# Tuning a minibinder against a DUF1795 protein

The target is a DUF1795 domain-containing protein from Ilumatobacter fluminis.

Target sequence: MVDKQTVRIPSGDVPAVPTFDVDVADGWVAVTAPGAVARLSDERHPTRSITVTSLRVDDETGLRDVAVRSFARQRQAHPSAEIRAQRTGRFGDRLVYLREVAIGGTTPVAQLQAMFLIESGPARDAFSFVGTAPVGELDEFGPVFVDVVASFREADPA

Starting binder: LSKFFSPFQFIEDFFGKGMSDKDKKEYLDLAVLEVKTMSVEELFEQGSFLTKQIKKYKDNPEILKKLKKALSHAIKRLKEKGYSFSYKLQ

Modelled complex:
């Protein structure tokens, strides 16, 4: 038998998910949600929401890998999912992959998805913002979604 | 749906300007995905952009390889739509 050691998580070697701030318009609130870092909901348009998730990845995982794997999982759950448009760009100095996905079915919806990588000490985390709105509302919702993603910045833990 | 969301800046407008080699490689890997949903007009614009960058980066083997891969995907997509792309490479 070897001696045992205490390991604390999080630590400097295994940090927590980054703390961050985002700016939202009046009437939006942040709530807890299963499987997500947070859900942002518009109290005035309850069919519009933004879900924030993160995934710790290794140094070999690129943003393309994240994008491909996430859509593959989405197609598996919703075979009607289709990428309508996708582009890579920058919010400030942050490289972001942005795409629009249409999901058919009884209540068709549109999604905007923004993905980027955050490096914090030894850790690398893939962040994903997924905004969902009824089909036909994307022209109004899109600028709101983009402004939320553009406002992302890391913050010190409270 | 608008493709121009302020403050989002499309990479093609400033490729290489203030970008690390890591970010250039990340973008070029993603460019392979982007061409799958481009229109014919967008594909010609992308082909022209990539050809211009190939000329600039001929002395950087790793970036050049990714540029050529992205261009080949754009050309393939154009051929699937019934178009050909003509370009000059060195």
């Amino acid at each position: 038998m070897v001696d045992k050691q205490t390991v604390r998580i999080p630590s400097g070697d295994v940090p927590a998910v980054p703390t961050f701030d985002v700016d939202v318009a009046d009437g939006w609130v942040a709530v807890t949600a299963p499987g997500a870092v947070a859900r942002l909901s518009d109290e005035r348009h309850p069919t519009r929401s933004i879900t924030v998730t993160s995934l710790r990845v290794d140094d070999e995982t690129g943003l393309r890998d994240v994008a491909v794997r996430s859509f593959a999982r989405q197609r598996q759950a919703h075979p009607s999912a289709e990428i309508r448009a996708q582009r890579t760009g920058r919010f400030g100095d942050r490289l972001v992959y942005l795409r629009e996905v249409a999901i058919g079915g009884t209540t068709p919806v549109a999604q905007l998805q923004a993905m980027f990588l955050i490096e914090s000490g030894p850790a690398r985390d893939a962040f994903s913002f997924v905004g969902t709105a009824p089909v036909g509302e994307l022209d109004e919702f899109g600028p709101v979604f983009v402004d939320v993603v553009a406002s992302f910045r890391e913050a010190d833990p409270a | 749906l608008s493709k121009f969301f302020s403050p989002f800046q499309f990479i093609e407008d400033f490729f290489g300007k203030g970008m690390s080699d890591k970010d250039k490689k990340e973008y070029l890997d993603l460019a392979v995905l982007e061409v799958k949903t481009m229109s014919v007009e967008e594909l010609f614009e992308q082909g022209s952009f990539l050809t211009k960058q190939i000329k600039k980066y001929k002395d950087n083997p790793e970036i050049l390889k990714k540029l050529k891969k992205a261009l080949s995907h754009a050309i393939k997509r154009l051929k699937e739509k019934g178009y050909s792309f003509s370009y000059k490479l060195q």

All structures and changes in binding here are computed predictions, not measurements.

## Mutant 1

The binder's substitutions are Phe10 to Ser, Tyr27 to Gln and Leu30 to Arg. Phe10 rests on target Arg87, Tyr27 on target Thr88, and helix residue Leu30 on target Leu63, Arg64, Thr88 and Tyr97. True or false: this mutant and the starting design bind about equally?

Prediction: False; it binds far worse. No reliable pose emerges. A positive charge beside target Arg64 may be responsible, but three packing residues change together.

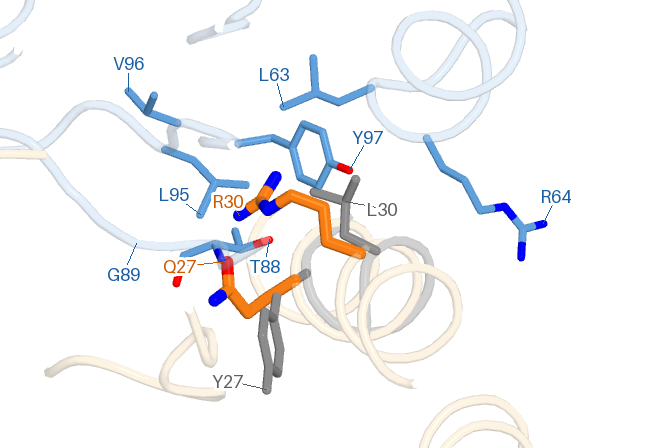
Leu30 to Arg and Tyr27 to Gln, overlaid on the earlier pose near target Leu63, Thr88 and Tyr97, with old side chains gray, new ones orange and target residues blue. Each close-up shows one of several predicted models, with close polar atoms joined by dashes; only those that persist from model to model count as bonds in the text.

## Mutant 2

Next come Phe8 to Tyr, Phe10 to Ala and Gly18 to Trp. Phe8, in the first helix, covers target Thr88, Gly89, Phe91, Val96 and Leu98. Phe10 meets target Arg87, and Gly18 grazes target Arg90. Is binding preserved, improved or reduced?

Prediction: Greatly reduced. Trp18 reaches target Arg90 and Asp93, but Ala10 loses contact and Tyr8 leaves target Phe91, Val96 and Leu98. That greasy patch may disfavor a hydroxyl, though the substitution is not isolated.

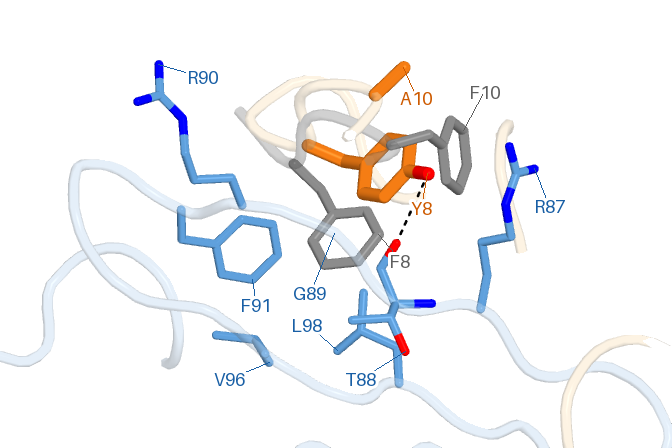
Phe8 to Tyr and Phe10 to Ala beside target Arg87, Phe91 and Leu98.

## Mutant 3

This mutant combines Gln9 to Glu, Phe10 to Val and Glu42 to Ile. Gln9 shares a backbone hydrogen bond with target Arg90; Phe10 lies on target Arg87, which Glu42 brushes. Is the effect on affinity positive, negative or null?

Prediction: Negative. Glu9 adds a salt bridge to target Arg90, but Val10 and Ile42 contribute little, and binder Ile11 loses its backbone bond to target Thr88. The losses apparently outweigh the new charge pair.

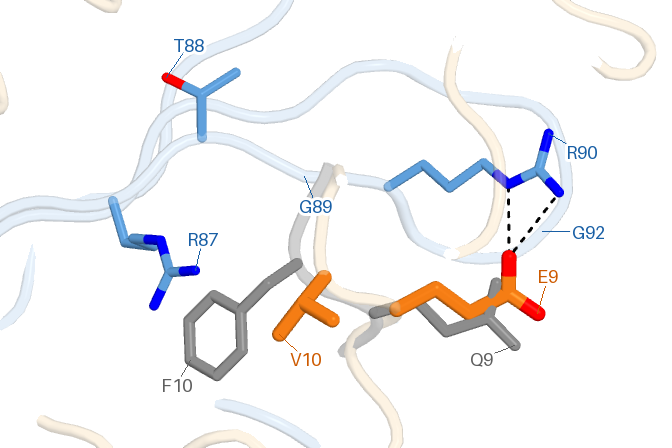
Gln9 to Glu and Phe10 to Val near target Arg87 and Arg90.

## Mutant 4

Phe10 to Leu alone changes the loop residue lying against target Arg87. True or false: the mutant and the starting design bind about equally?

Prediction: True. Leucine packs on the same arginine, so a ring seems unnecessary here. The starting design remains the current lead.

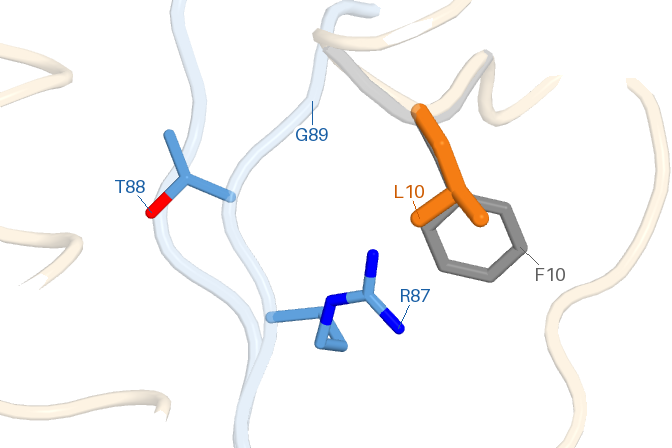
Phe10 to Leu beside target Arg87.

## Mutant 5

Consider Leu1 to Asn, Gln9 to Trp and Met38 to Asp. Leu1 touches target Glu100, Gln9 bonds to the backbone of target Arg90, and Met38 skims target Arg87. Is binding preserved, improved or reduced?

Prediction: Sharply reduced. Asn1 and Asp38 hardly reach the target, Trp9 finds no stable partner, and binder Ile11 loses its backbone bond. The binder's first segment seems displaced, with no single cause identifiable.

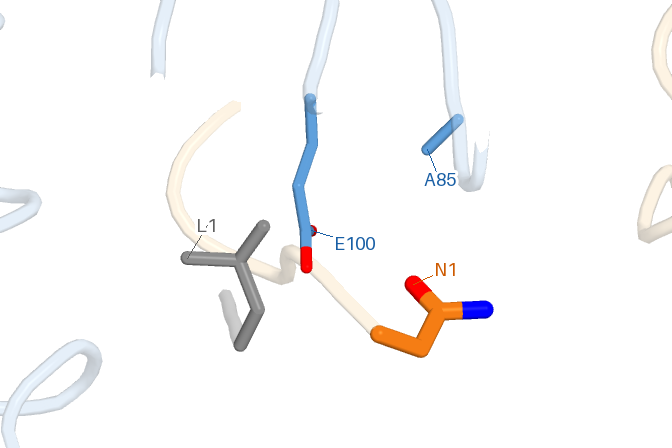
Leu1 to Asn near target Ala85 and Glu100, with the old binder overlaid on the new pose.

## Mutant 6

Three neighbors change: Gln9 to Ala, Phe10 to Asp and Ile11 to Pro. Gln9 and Ile11 make backbone bonds to target Arg90 and Thr88, respectively, and Phe10 covers target Arg87. Is the effect on affinity positive, negative or null?

Prediction: Positive, and all three carry forward into the current lead. The new residues make almost no contact, but binder Phe4 gains target Leu112, and binder Phe5 gains target Ala85 and Gln86. Proline restricts the backbone and may help reseat the first helix, though the credit belongs to the trio.

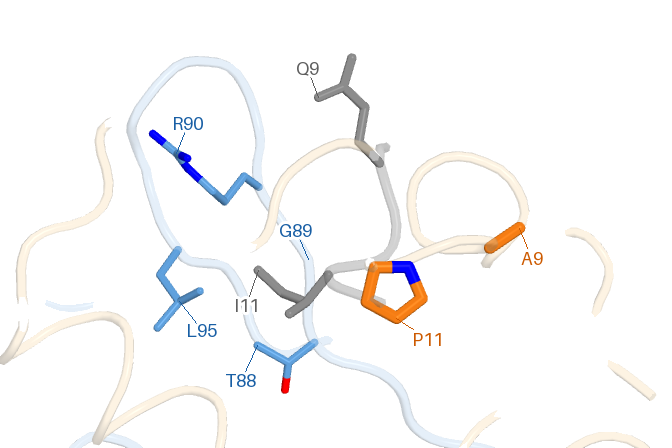
Ile11 to Pro and Gln9 to Ala near target Thr88 and Arg90.

## Mutant 7

The substitutions are Pro7 to Asn, Tyr27 to Phe and Leu33 to Met. Pro7 grazes target Phe91, Tyr27 lies on target Thr88 and Leu95, and Leu33 meets target Val68, Gln86 and Tyr97. True or false: this mutant and the current lead bind about equally?

Prediction: True, so the lead stands. Asn7 touches target Val146, and Met33 retains only target Tyr97. Phe27 keeps both partners, suggesting that the hydroxyl is dispensable.

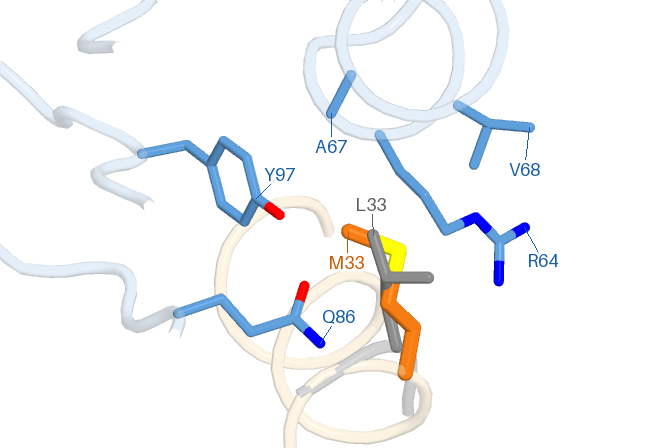
Leu33 to Met near target Val68, Gln86 and Tyr97.

## Mutant 8

Take Lys22 to Arg, Tyr27 to Phe and Leu30 to Glu, all in the second helix. Lys22 forms a salt bridge with target Glu119, Tyr27 covers target Thr88 and Leu95, and Leu30 nestles against target Leu63 and Tyr97. Is binding preserved, improved or reduced?

Prediction: Greatly reduced, with no dependable pose. Phe27 was tolerated in mutant 7, and Arg22 conserves charge, so suspicion falls on burying Glu30.

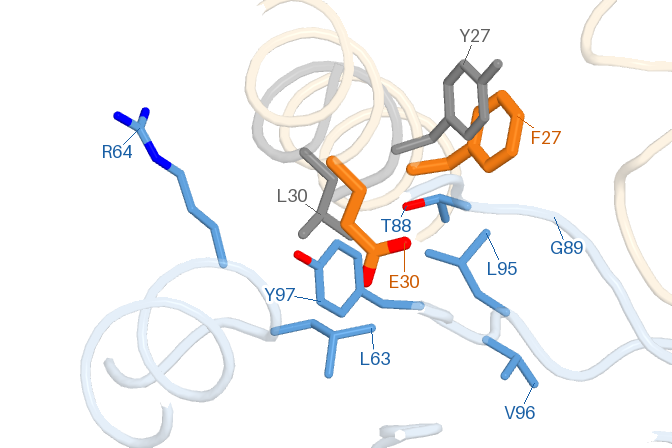
Leu30 to Glu and Tyr27 to Phe, overlaid on the earlier pose near target Leu63, Leu95 and Tyr97.

## Mutant 9

Here the substitutions are Glu26 to Asp, Leu30 to Glu and Glu34 to Val. Glu26 pairs with target Arg124 and bonds to the backbone of target Leu63. Leu30 packs between target Leu63 and Thr88, and Glu34 hydrogen-bonds to that threonine. Is the effect on affinity positive, negative or null?

Prediction: Strongly negative, again without a trustworthy pose. Besides the charge at position 30, aspartate may be too short for its partners, and valine's side chain cannot hydrogen-bond.

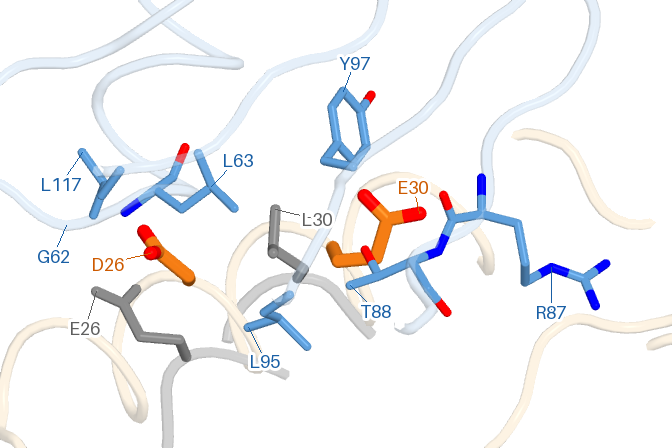
Leu30 to Glu and Glu26 to Asp, overlaid on the earlier pose near target Leu63 and Thr88.

## Mutant 10

Phe8 to Ile replaces a ring spanning target Arg87, Thr88, Gly89, Phe91, Val96 and Leu98. True or false: the mutant and the current lead bind about equally?

Prediction: False; the mutant binds worse. Isoleucine keeps only target Gly89 and Phe91. This patch probably needs a side chain that is broad as well as nonpolar.

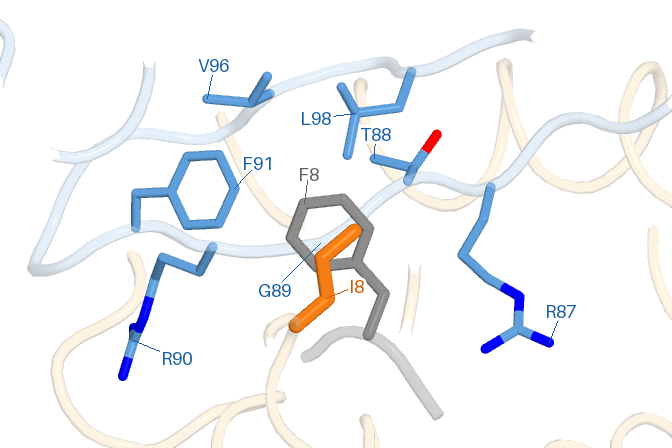
Phe8 to Ile near target Gly89, Phe91, Val96 and Leu98.

## Mutant 11

Phe14 to Met alters a loop residue that lies on target Gly89 and Arg90 and bonds to the latter through its backbone. Is binding preserved, improved or reduced?

Prediction: Preserved, and the lead is unchanged. Methionine loses the hydrogen bond but keeps both packing partners, which appears sufficient.

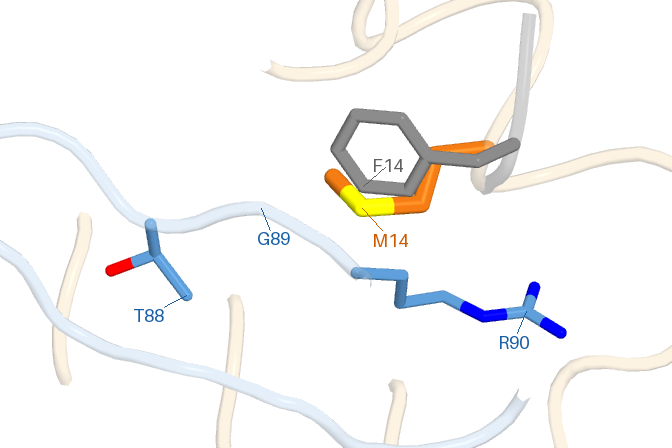
Phe14 to Met beside target Gly89 and Arg90.

## Mutant 12

Lys17 to Asn changes a loop residue whose backbone hydrogen-bonds to target Arg90. Is the effect on affinity positive, negative or null?

Prediction: Null, so Lys17 stays. Asn17 only brushes the arginine, suggesting that the bond contributes little.

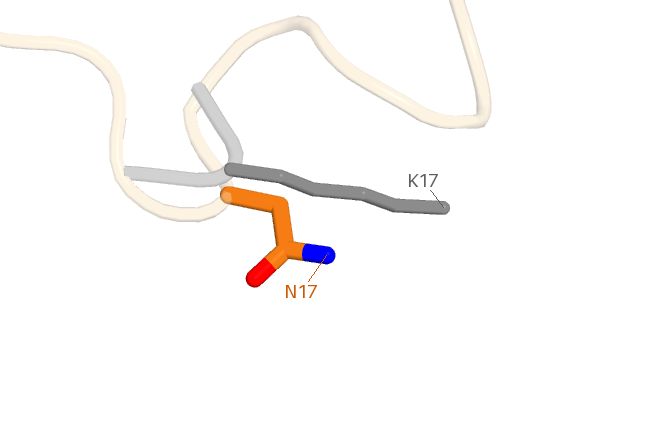
Lys17 to Asn, with no target residue close enough to draw.

## Mutant 13

Met19 to Tyr puts a ring where a flexible loop side chain leans on target Arg90. True or false: the mutant and the current lead bind about equally?

Prediction: False; the mutant binds worse. Tyr19 still packs on that arginine, so the contacts do not explain the drop.

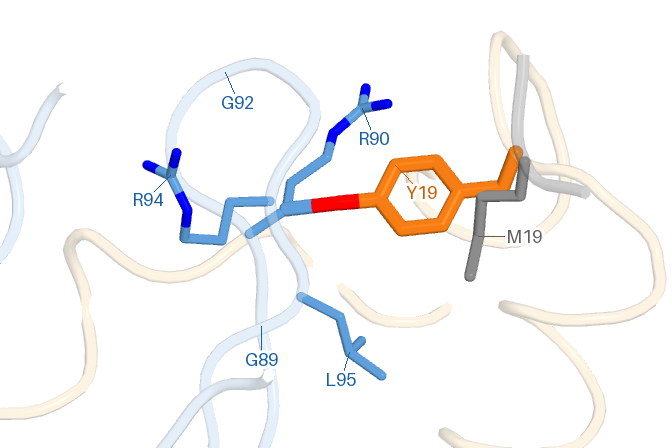
Met19 to Tyr near target Arg90 and Leu95.

## Mutant 14

Lys22 to Arg now comes alone. The lysine pairs with target Glu119, close to the like-charged target Arg124. Is binding preserved, improved or reduced?

Prediction: Improved, and Arg22 joins the current lead. Its partners are unchanged, while binder Leu1 gains target Arg87 and binder Phe5 gains target Glu100. Arginine's broader charged group may engage the glutamate better, though the contacts cannot confirm this. The result further implicates Glu30 in mutant 8.

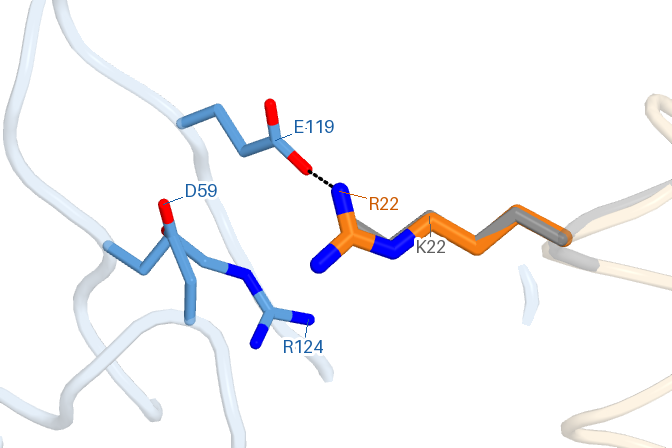
Lys22 to Arg near target Glu119 and Arg124.

## Mutant 15

Phe5 to Leu shrinks a first-helix residue covering target Ala85 through Arg87 and Leu98 through Glu100. Is the effect on affinity positive, negative or null?

Prediction: Null, so Phe5 stays. Leucine gives up target Arg99 and Glu100, but binder Phe4 picks up target Leu98 and Arg99, perhaps compensating.

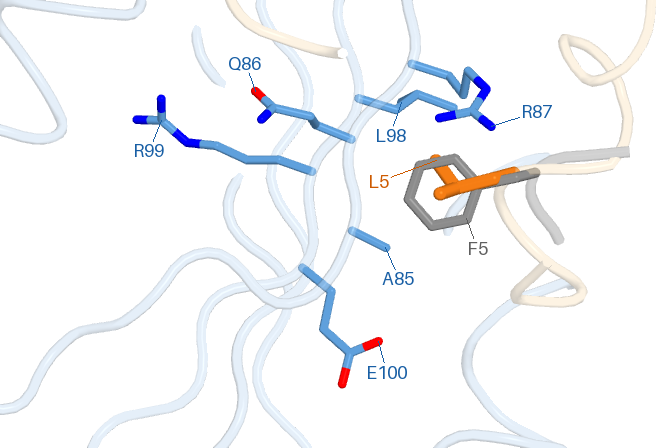
Phe5 to Leu near target Ala85, Arg87 and Leu98.

## Mutant 16

This mutant carries Gly18 to Phe, Met19 to Ile and Leu33 to Phe. Gly18 skims target Arg90, Met19 rests on it, and Leu33 meets target Arg64, Val68 and Gln86. True or false: it binds about as well as the current lead?

Prediction: False; it binds far worse. The loop contacts persist, while Phe33 trades target Arg64 for Ile83 and loses its backbone bond to target Gln86. Crowding there or lost flexibility at Gly18 could be responsible.

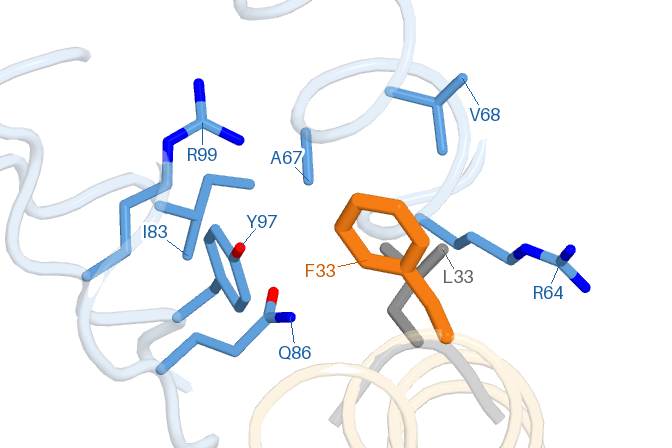
Leu33 to Phe near target Arg64, Val68, Ile83 and Gln86.

## Mutant 17

The substitutions are Phe4 to Gln, Gly18 to Trp and Met19 to Tyr. Phe4 sits on target Leu112, Leu138 and Gly142, while Gly18 grazes target Arg90 and Met19 packs against it. Is binding preserved, improved or reduced?

Prediction: Greatly reduced. Trp18 and Tyr19 both contact target Arg90, but Gln4 leaves its hydrophobic patch and binder Phe5 shifts toward it. That rearrangement probably adds to the penalty already seen for Tyr19.

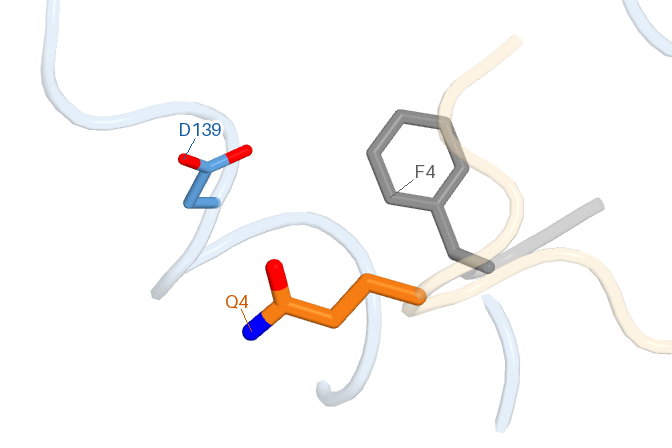
Phe4 to Gln near target Asp139, with the old binder overlaid on the new pose.

## What this target wants

Mutant 14 is the best design overall, predicted to bind better than the start and with a confidently modelled interface. It carries Gln9 to Ala, Phe10 to Asp, Ile11 to Pro and Lys22 to Arg.

Final binder: LSKFFSPFADPEDFFGKGMSDRDKKEYLDLAVLEVKTMSVEELFEQGSFLTKQIKKYKDNPEILKKLKKALSHAIKRLKEKGYSFSYKLQ

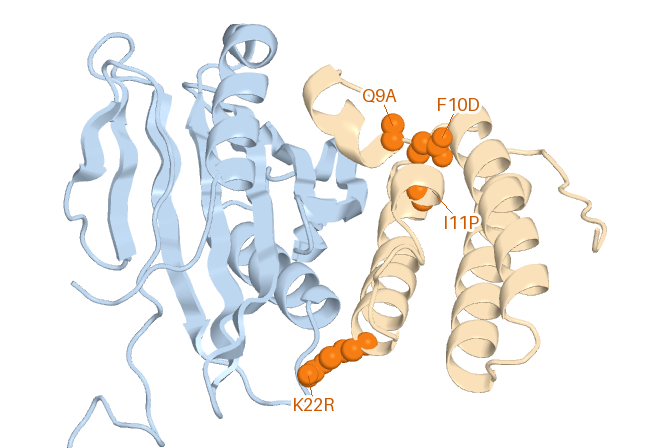
The final complex, with the target pale blue, the binder pale orange and side chains that differ from the start as orange spheres.

The predictions favor a first helix that lays nonpolar side chains across the target's strands: Phe8 on target Phe91, Val96 and Leu98, Phe or Leu at position 5, and probably Phe4 on target Leu112 and Leu138. Just beyond, they favor Ala9, Asp10 and Pro11 as a set, despite their scant direct contact.

In the second helix, they favor Arg22 opposite target Glu119 and Leu30 against target Leu63 and Tyr97, with an aromatic ring at position 27 and Leu or Met at 33. Glu26 and Glu34 supply hydrogen bonds that seem worth keeping, though neither was changed alone.

They disfavor Ile at binder position 8 and Tyr at 19. Charge at position 30 and bulky rings in place of Gly18 also look best avoided, although these appear only alongside other substitutions.